The target is a plasmid stabilization protein, or possibly one domain of it.

Target sequence: MMAKTLIYQIKAEQDVEQAIDYYREKSKVLGNKFYHELMKSYGNISDHPAIGSNRFAYELNIPNLKTWALTDFPYIIFYIEKAEYIHIYRVLHSSRQIPSWMFES

Starting nanobody, numbered sequentially along the chain: EVKLVESGGGLVQPGGSLRLSCAASGSTSGLDRMGWYRQTPGKQRDLVADISTGGTTYYGDSVKGRFTISRDNTKNTVYLQMNSLKPEDTAVYYCYGMVGFLAIYWGQGTQVTVSS

Structure prediction before any mutation:
């Protein structure tokens, strides 16, 4: 019943690194805030993966796709729950157009 | 691939102290941050503290000044010294370990109860 391991897709790792670099370039404080909000969101996803939004699953034709929006930053975490772990597929700025090819491996 | 084992939880009176430990084993060479979350029933997880291999720390506002995180890199073990404990510190405390942004691993949790 405990939290599942999170495993990042390579594109999601790159998404996160780019976002952190962007905010750290603005300020050390903002970069740290973004990092900790992201970590808080991962904790919530690990505990309760089913309560994420399924808004994009139908529109993108990606079954089981869930999303979790960061509270204080305009970023959305895209993930799919698997039997033993949770795949983090993308972490994208909420203003971006989000075509299905962004989730292709 | 990384296993985290927590210890040190228990029952303590307000104003008391506890020390939590979390030892990582397995494929630990890439662990660059370790830390603690806590969860109170009916609430979302709260980030308590974490620490990098280089010693950079973060503390949540509600524990700053009362809790101290430390790390023994040779043992891949993180410690949380909790002083001046309050009833609102009652929660399940979860250890976590992070290997870059490739993986985040969680411990099973240890209960801390602060009650008279």
């Amino acid at each position: 019943m405990m939290a599942k391991t999170l495993i990042y897709q390579i594109k999601a790792e790159q998404d996160v690194e780019q976002a952190i670099d962007y905010y750290r370039e603005k300020s050390k404080v903002l970069g740290n805030k973004f990092y900790h909000e992201l970590m808080k969101s991962y904790g919530n996803i690990s505990d309760h993966p089913a309560i994420g939004s399924n808004r994009f699953a139908y529109e993108l034709n990606i079954p089981n796709l869930k999303t979790w929006a960061l509270t204080d930053f305009p970023y959305i975490i895209f993930y799919i729950e698997k039997a033993e772990y949770i795949h983090i597929y993308r972490v994208l700025h909420s203003s971006r157009q989000i075509p299905s090819w962004m989730f292709e491996s | 691939e990384v296993k985290l084992v927590e210890s040190g939880g228990g029952l303590v009176q307000p104003g008391g102290s506890l020390r939590l430990s979390c030892a990582a084993s397995g494929s630990t060479s890439g662990l660059d941050r370790m830390g603690w979350y806590r969860q109170t029933p009916g609430k979302q997880r709260d980030l308590v503290a974490d620490i990098s291999t280089g010693g950079t720390t973060y503390y949540g506002d509600s524990v700053k000044g009362r809790f101290t995180i430390s790390r023994d890199n040779t043992k891949n073990t993180v410690y949380l010294q909790m002083n001046s404990l309050k009833p609102e510190d009652t929660a399940v405390y979860y250890c976590y370990g992070m290997v870059g942004f490739l993986a985040i691993y969680w411990g099973q949790g240890t209960q801390v109860t602060v009650s008279s």

Every structure and binding effect here comes from computer prediction of the complex, not from measurement.

In round 1, the Arg33Lys+Leu102Phe variant is predicted to bind the target worse than the starting nanobody, which serves as the template. The substitutions keep a positive charge in CDR1 and put an aromatic ring in CDR3. Neither design has a reliable pose, so contacts cannot explain the drop.

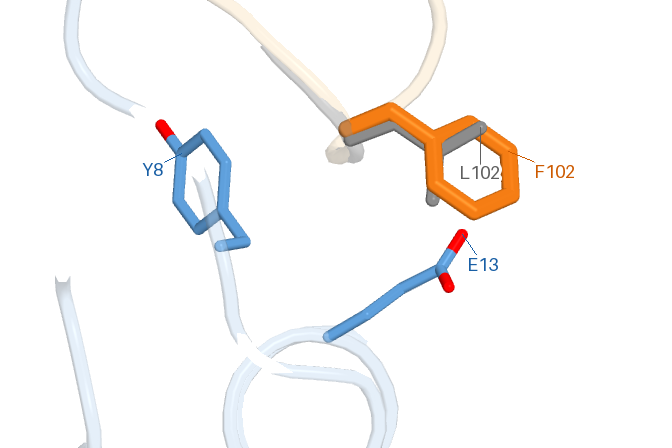
Leu102Phe is shown with target Tyr8 and Glu13, with the old side chain gray, the new one orange and target residues blue, as in all close-ups. These views use one predicted model apiece and draw its polar contacts as dashes; the text goes by what most predictions agree on, which may be fewer bonds.

For round 2, think of Tyr96Gln+Phe101Tyr+Leu102Ile as a predicted downgrade to binding. CDR3 trades a ring for a polar amide at 96, gains a hydroxyl at 101 and branches closer to the backbone at 102. The binding mode remains uncertain, leaving the cause open.

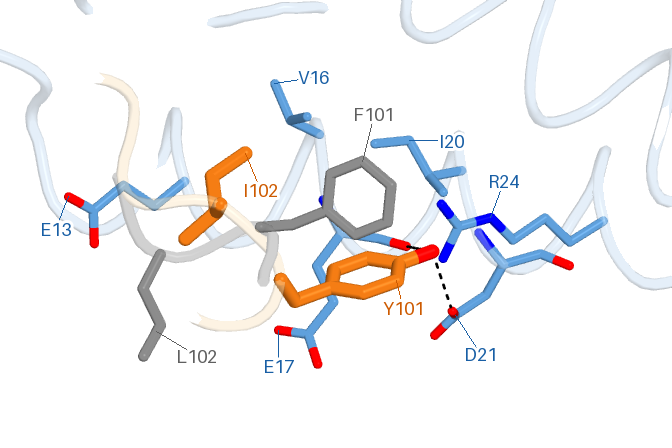
Phe101Tyr+Leu102Ile is shown with target Glu13, Glu17 and Ile20, with the old binder overlaid on the new pose.

In round 3, predicted affinity for the Asp50Asn+Tyr96Phe+Tyr105Val variant goes down. It removes a negative charge from CDR2, and a hydroxyl and a ring from CDR3. Again there is no dependable interface to interpret.

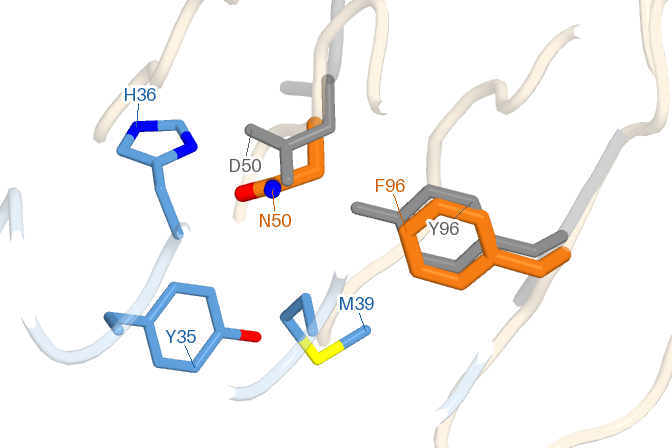
Asp50Asn+Tyr96Phe is shown with target Tyr35, His36 and Met39.

The Tyr96Glu variant of round 4 is expected to bind worse. As a lone substitution, it suggests that an acid suits the base of CDR3 less well than an aromatic ring, though no trustworthy pose shows why.

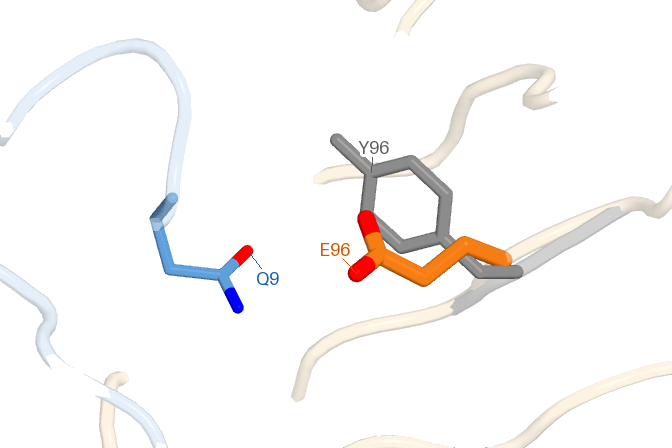
Tyr96Glu is shown with target Gln9, with the old binder overlaid on the new pose.

In round 5, think of Leu102Phe alone as roughly neutral for predicted binding. The larger side chain does not settle the pose, and the starting nanobody remains the template. The drop in round 1 therefore seems to involve Arg33Lys, alone or in that pairing.

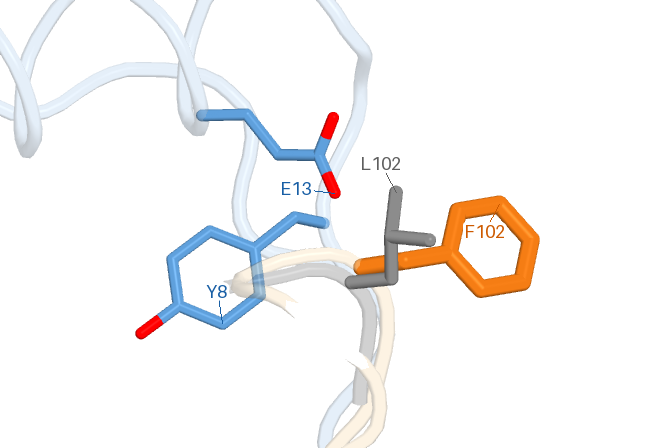
Leu102Phe is shown with target Tyr8 and Glu13.

In round 6, predicted affinity for the Arg33Lys+Tyr96Phe+Ile104Met variant goes up sharply, and it becomes the template. A well-defined pose appears where there was none. Binder Lys33 lies against target Tyr35 and hydrogen-bonds to it, while binder Phe96 rests on Met39 of the same target helix. Binder Met104 nestles against target Leu6 and Tyr42, and its backbone hydrogen-bonds to that of Leu6, in a strand near the target's N terminus.

A flexible, unbranched methionine may fit between strand and helix more easily than isoleucine. It is also the only substitution here that has not already appeared in a losing variant, but the gain can be assigned only to the three together.

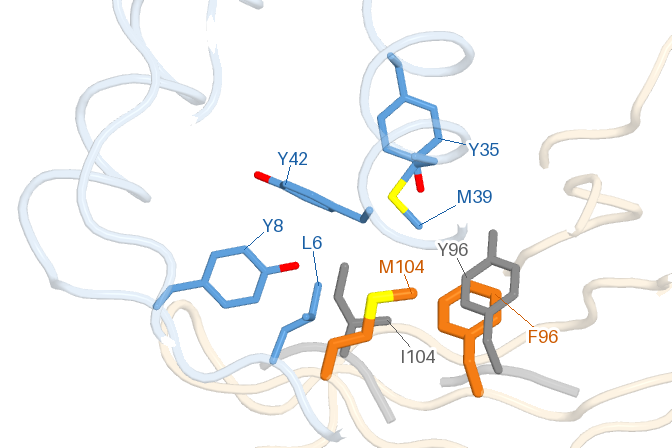
Tyr96Phe+Ile104Met is shown with target Leu6, Tyr8, Tyr35, Met39 and Tyr42.

The Met98Leu+Phe101Val+Met104Ser variant of round 7 is predicted to bind much worse, and the pose becomes unreliable. In the template, these CDR3 side chains cover target Met39, Glu13, and the Leu6 and Tyr42 pair, respectively. All three replacements are shorter, so lost nonpolar coverage is a plausible cause.

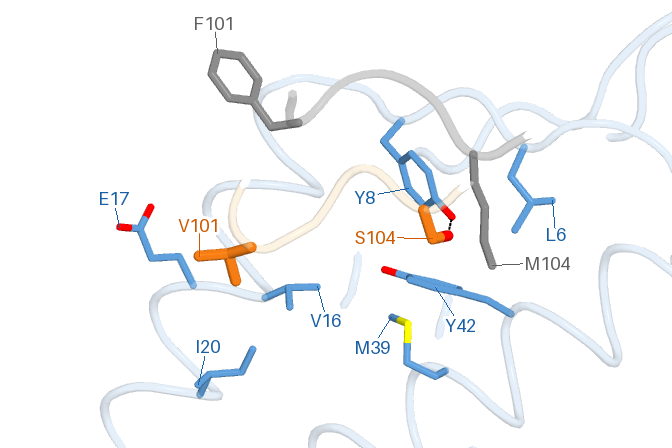
Phe101Val+Met104Ser is shown with target Leu6, Tyr8, Glu17, Met39 and Tyr42.

For round 8, think of Asp50Val+Phe101Ser+Leu102Tyr as a large downgrade to modelled binding. The template's Asp50 hydrogen-bonds to target Tyr35, which a valine side chain cannot do. Serine gives up the ring that lies on target Glu13, and the third change falls where the binder's backbone pairs with target Tyr8. Any of these could contribute to the loss of a defined pose.

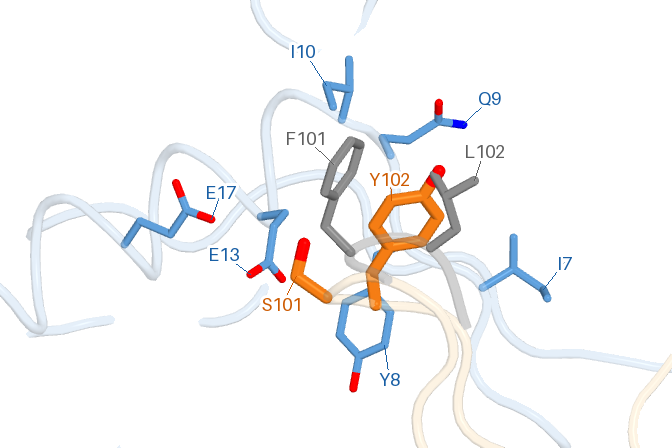
Phe101Ser+Leu102Tyr is overlaid on the template's pose with target Ile7, Tyr8, Glu13 and Glu17.

In round 9, predicted affinity for the Tyr58Lys+Ala103Ser variant falls steeply, and no clear binding mode survives. The template's Tyr58, in CDR2, leans on target His36, whereas its Ala103 only grazes the target strand from Leu6 to Tyr8. Swapping a flat ring for a flexible cation may be costly, though added polarity beside the strand could also matter.

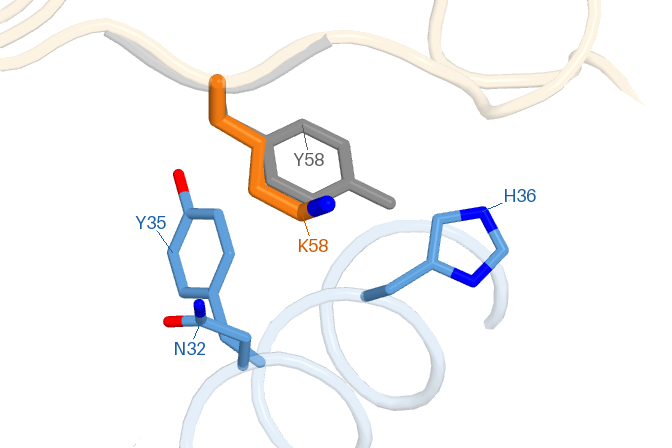
Tyr58Lys is overlaid on the template's pose with target Asn32, Tyr35 and His36.

The Asp50Asn+Phe101Trp variant of round 10 is predicted to bind worse, although it keeps a pose. Where the binder's phenylalanine touches target Glu13, tryptophan also reaches target Val16, Ile20, Tyr35, Leu38, Met39 and Tyr42. Yet binder Asn50 only brushes Tyr35, without the hydrogen bond that aspartate makes. Binder Lys33 also loses its bond to Tyr35, and binder Met104 slips off Tyr42. The broader reach of one side chain apparently does not repay these losses.

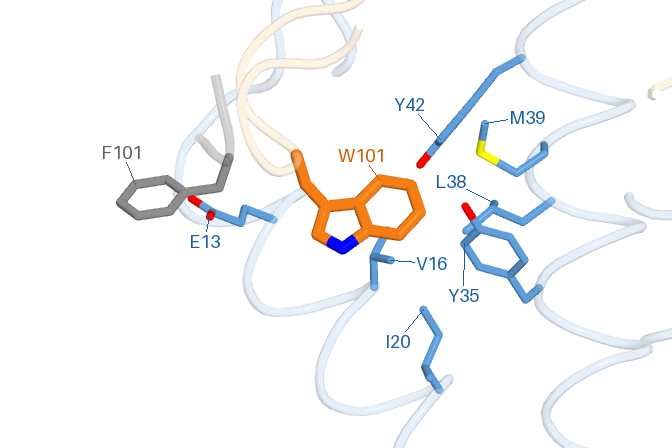
Phe101Trp is shown with target Glu13, Val16, Ile20, Tyr35, Leu38, Met39 and Tyr42.

For round 11, think of Phe101Leu+Leu102Val+Tyr105Gly as a major predicted downgrade. It strips CDR3 of the rings that rest on target Glu13 and Thr5, and shrinks the residue paired with target Tyr8. Glycine may also loosen the binder's backbone beside the target strand. The model no longer places the nanobody reliably.

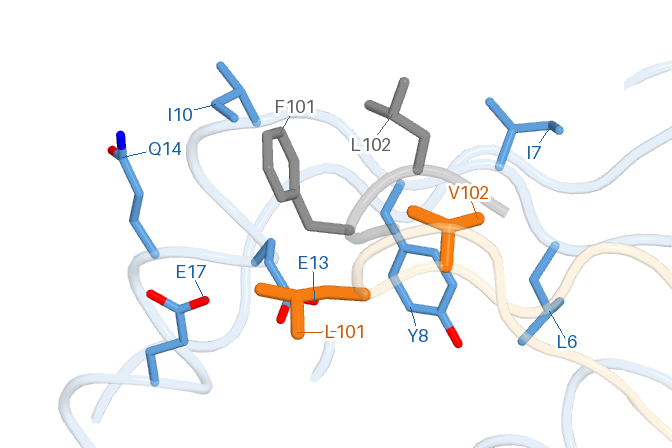
Phe101Leu+Leu102Val is overlaid on the template's pose with target Ile7, Tyr8, Glu13 and Glu17.

In round 12, predicted affinity for the Gly100Arg variant rises greatly, and it becomes the template. Glycine makes no lasting contact, but arginine reaches from CDR3 to form salt bridges with target Glu13 and Glu17. These acids sit a helical turn apart, a natural site for a long, positively charged side chain.

Contacts also appear farther away: binder Asp46 hydrogen-bonds to target His36 and lies against Lys40, and binder Tyr58 reaches target Asn32. This single substitution seems to help seat the whole nanobody.

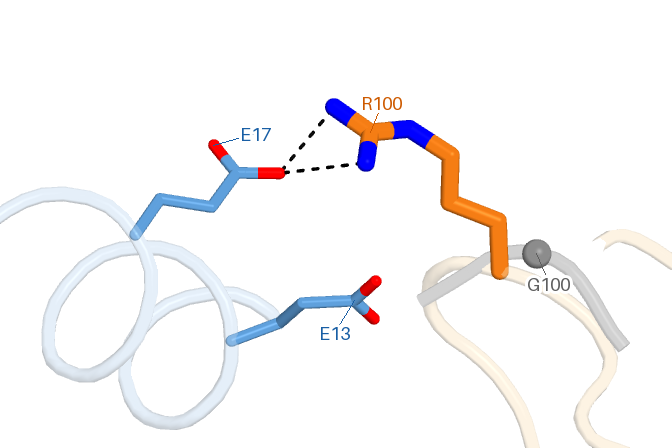
Gly100Arg is shown with target Glu13 and Glu17.

The Met104Glu variant of round 13 is expected to bind far worse, and it has no dependable pose. The template's methionine sits among target Leu6, Tyr8 and Tyr42. Glutamate has a similar length, but burying its charge in this largely nonpolar site would cost favorable interactions with water. That may also disrupt the backbone pairing with Leu6.

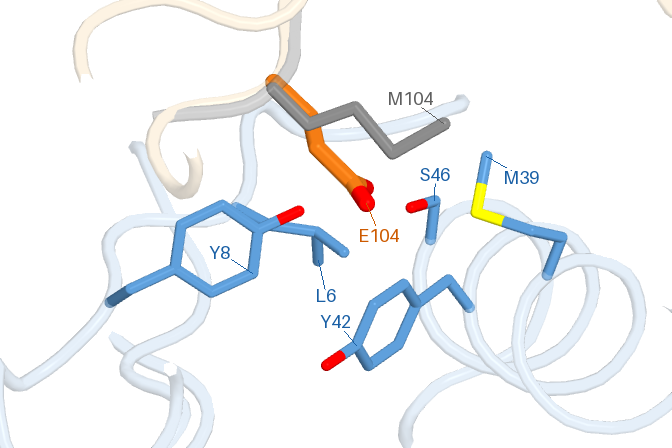
Met104Glu is overlaid on the template's pose with target Leu6, Tyr8, Met39 and Tyr42.

For round 14, think of Tyr58Arg+Phe101Tyr+Ala103Pro as a severe downgrade to predicted binding. Arginine replaces a ring that now spans target Asn32, Tyr35 and His36, and tyrosine adds a hydroxyl to the ring beside target Glu13. Proline constrains the backbone between binder residues 102 and 104, which both pair with the target strand. Distorting that pairing could explain why the pose dissolves, but the three effects cannot be separated.

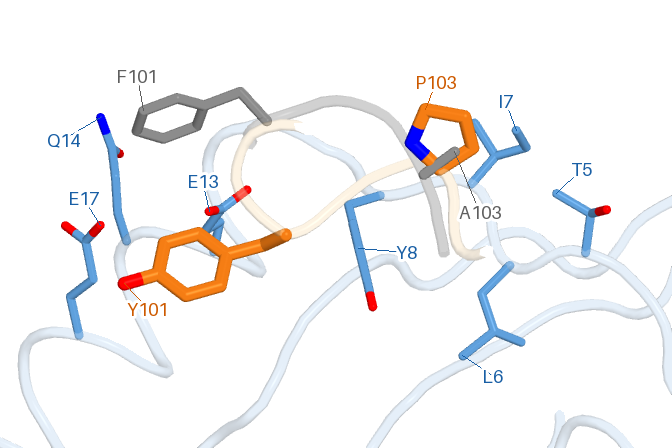
Phe101Tyr+Ala103Pro is overlaid on the template's pose with target Leu6, Ile7, Tyr8 and Glu13.

In round 15, predicted affinity for the Ser52Thr+Leu102Phe variant goes up, making it the template. Binder Phe102 keeps leucine's backbone bond to target Tyr8 and adds side-chain contact with target Ile7, while binder Phe101 extends onto target Glu17. Position 52, in CDR2, has no persistent contact before or after.

The contacts point toward Phe102, though an indirect contribution from Thr52 cannot be excluded. Leu102Phe was neutral in round 5, so the ring may be useful only once CDR3 is held against the strand.

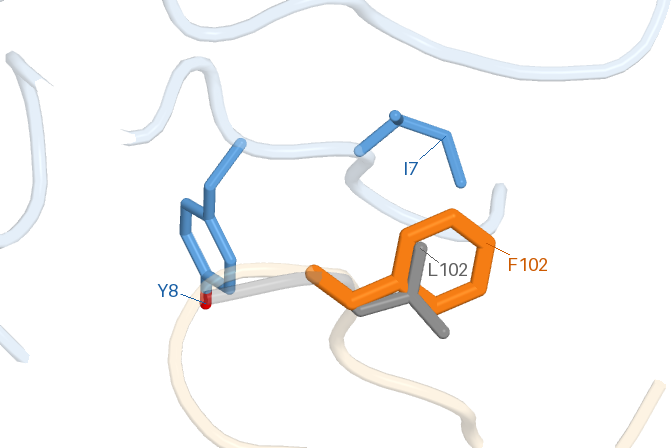
Leu102Phe is shown with target Ile7 and Tyr8.

The Tyr58Phe+Phe102Ile+Tyr105His variant of round 16 is predicted to bind much worse, with no convincing pose. It removes the binder hydroxyl near target His36, takes away the ring on target Ile7, and puts a smaller, more polar ring at the position touching target Thr5. This round alone cannot say which matters.

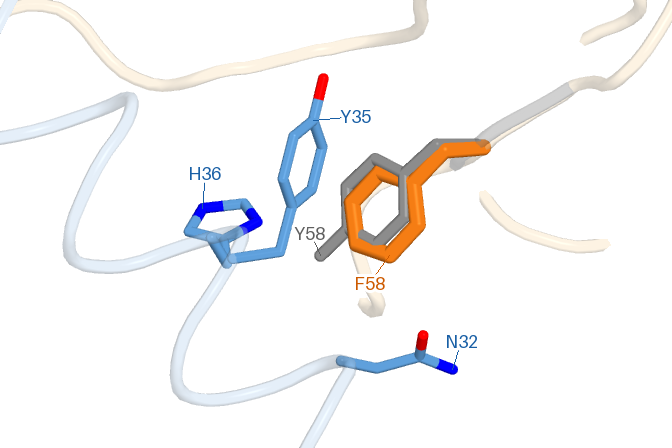
Tyr58Phe is overlaid on the template's pose with target Asn32, Tyr35 and His36.

For round 17, think of Arg100Thr+Phe101Trp+Tyr105Met as a downgrade to computed binding. Short, uncharged threonine loses the template's salt bridge to target Glu17 and finds no stable partner. Binder Trp101 keeps contact with target Glu13 but not Glu17, while binder Met105 still touches target Thr5. Losing hold of Glu17 is the likeliest cause, consistent with round 12.

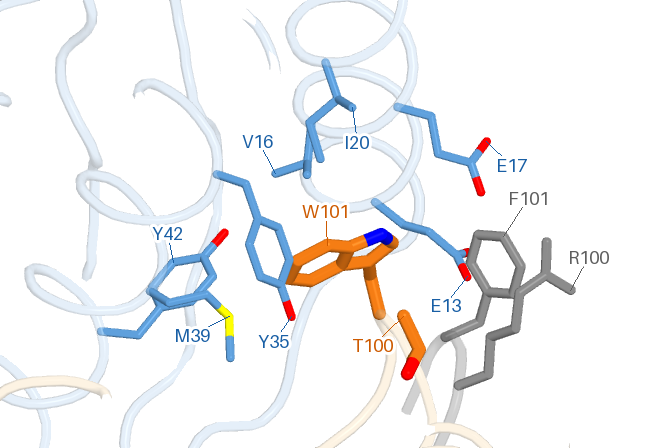
Arg100Thr+Phe101Trp is shown with target Glu13, Glu17, Tyr35 and Met39, with the old binder overlaid on the new pose.

In round 18, predicted affinity for the Tyr58Phe variant stays about the same, and the template keeps its tyrosine. Phenylalanine gives up the hydrogen bond to target His36 but still covers target Asn32, Tyr35 and His36. The ring thus seems to matter more than the hydroxyl. By inference, the loss in round 16 involves Phe102Ile, Tyr105His or both.

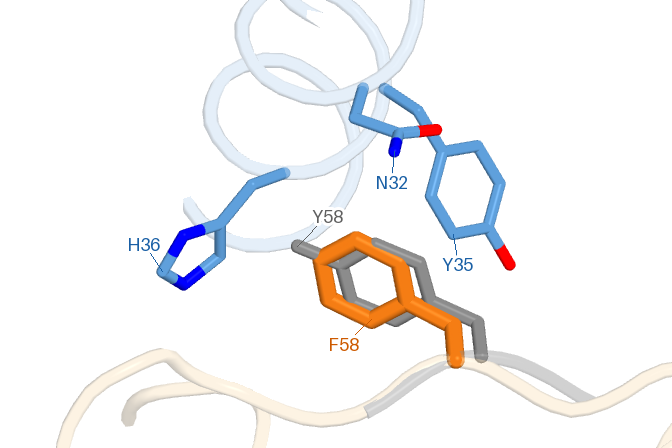
Tyr58Phe is shown with target Asn32, Tyr35 and His36.

The best design is the round 15 template, carrying Arg33Lys+Ser52Thr+Tyr96Phe+Gly100Arg+Leu102Phe+Ile104Met. It has a confidently modelled interface and is predicted to bind far better than the starting nanobody.

Final sequence: EVKLVESGGGLVQPGGSLRLSCAASGSTSGLDKMGWYRQTPGKQRDLVADITTGGTTYYGDSVKGRFTISRDNTKNTVYLQMNSLKPEDTAVYYCFGMVRFFAMYWGQGTQVTVSS

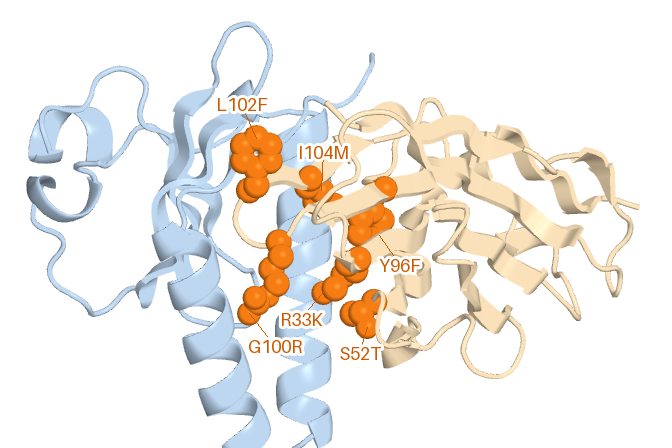
The final complex is shown with the target pale blue, the binder pale orange and side chains that differ from the start as orange spheres.

The predictions favor a binder whose CDR3 runs along the target's N-terminal strand, with binder residues 102 and 104 pairing through their backbones to target Tyr8 and Leu6. They favor flexible, nonpolar methionine at 104, among target Leu6, Tyr8 and Tyr42, and arginine at 100, facing target Glu13 and Glu17. Single substitutions support both choices. The case for phenylalanine at binder positions 101 and 102, against those acids and target Ile7 respectively, rests on combined changes.

On the helix bearing target Tyr35 and Met39, the preferred design places nonpolar Phe96 and Met98 over Met39, offers Lys33 and Asp50 as hydrogen-bond partners for Tyr35, and has a ring at 58, where tyrosine and phenylalanine do about equally well. The binder's framework also contributes, although it was never varied. Its Tyr37 and Leu47 help cover target Met39, Asp46 bonds to target His36, Arg45 forms a salt bridge with target Asp47, and Trp106 lies against target Ala3, Gly43 and Ser46.

The predictions argue most directly against an acid at binder position 104 and, on weaker evidence without a pose, at 96. Combined substitutions also counsel against shrinking the CDR3 side chains, placing proline or glycine along the strand pairing, replacing Asp50 or putting a positive charge at 58. Extra bulk at 101 brings no predicted gain in the combinations tried, each of which also gives up an existing polar contact.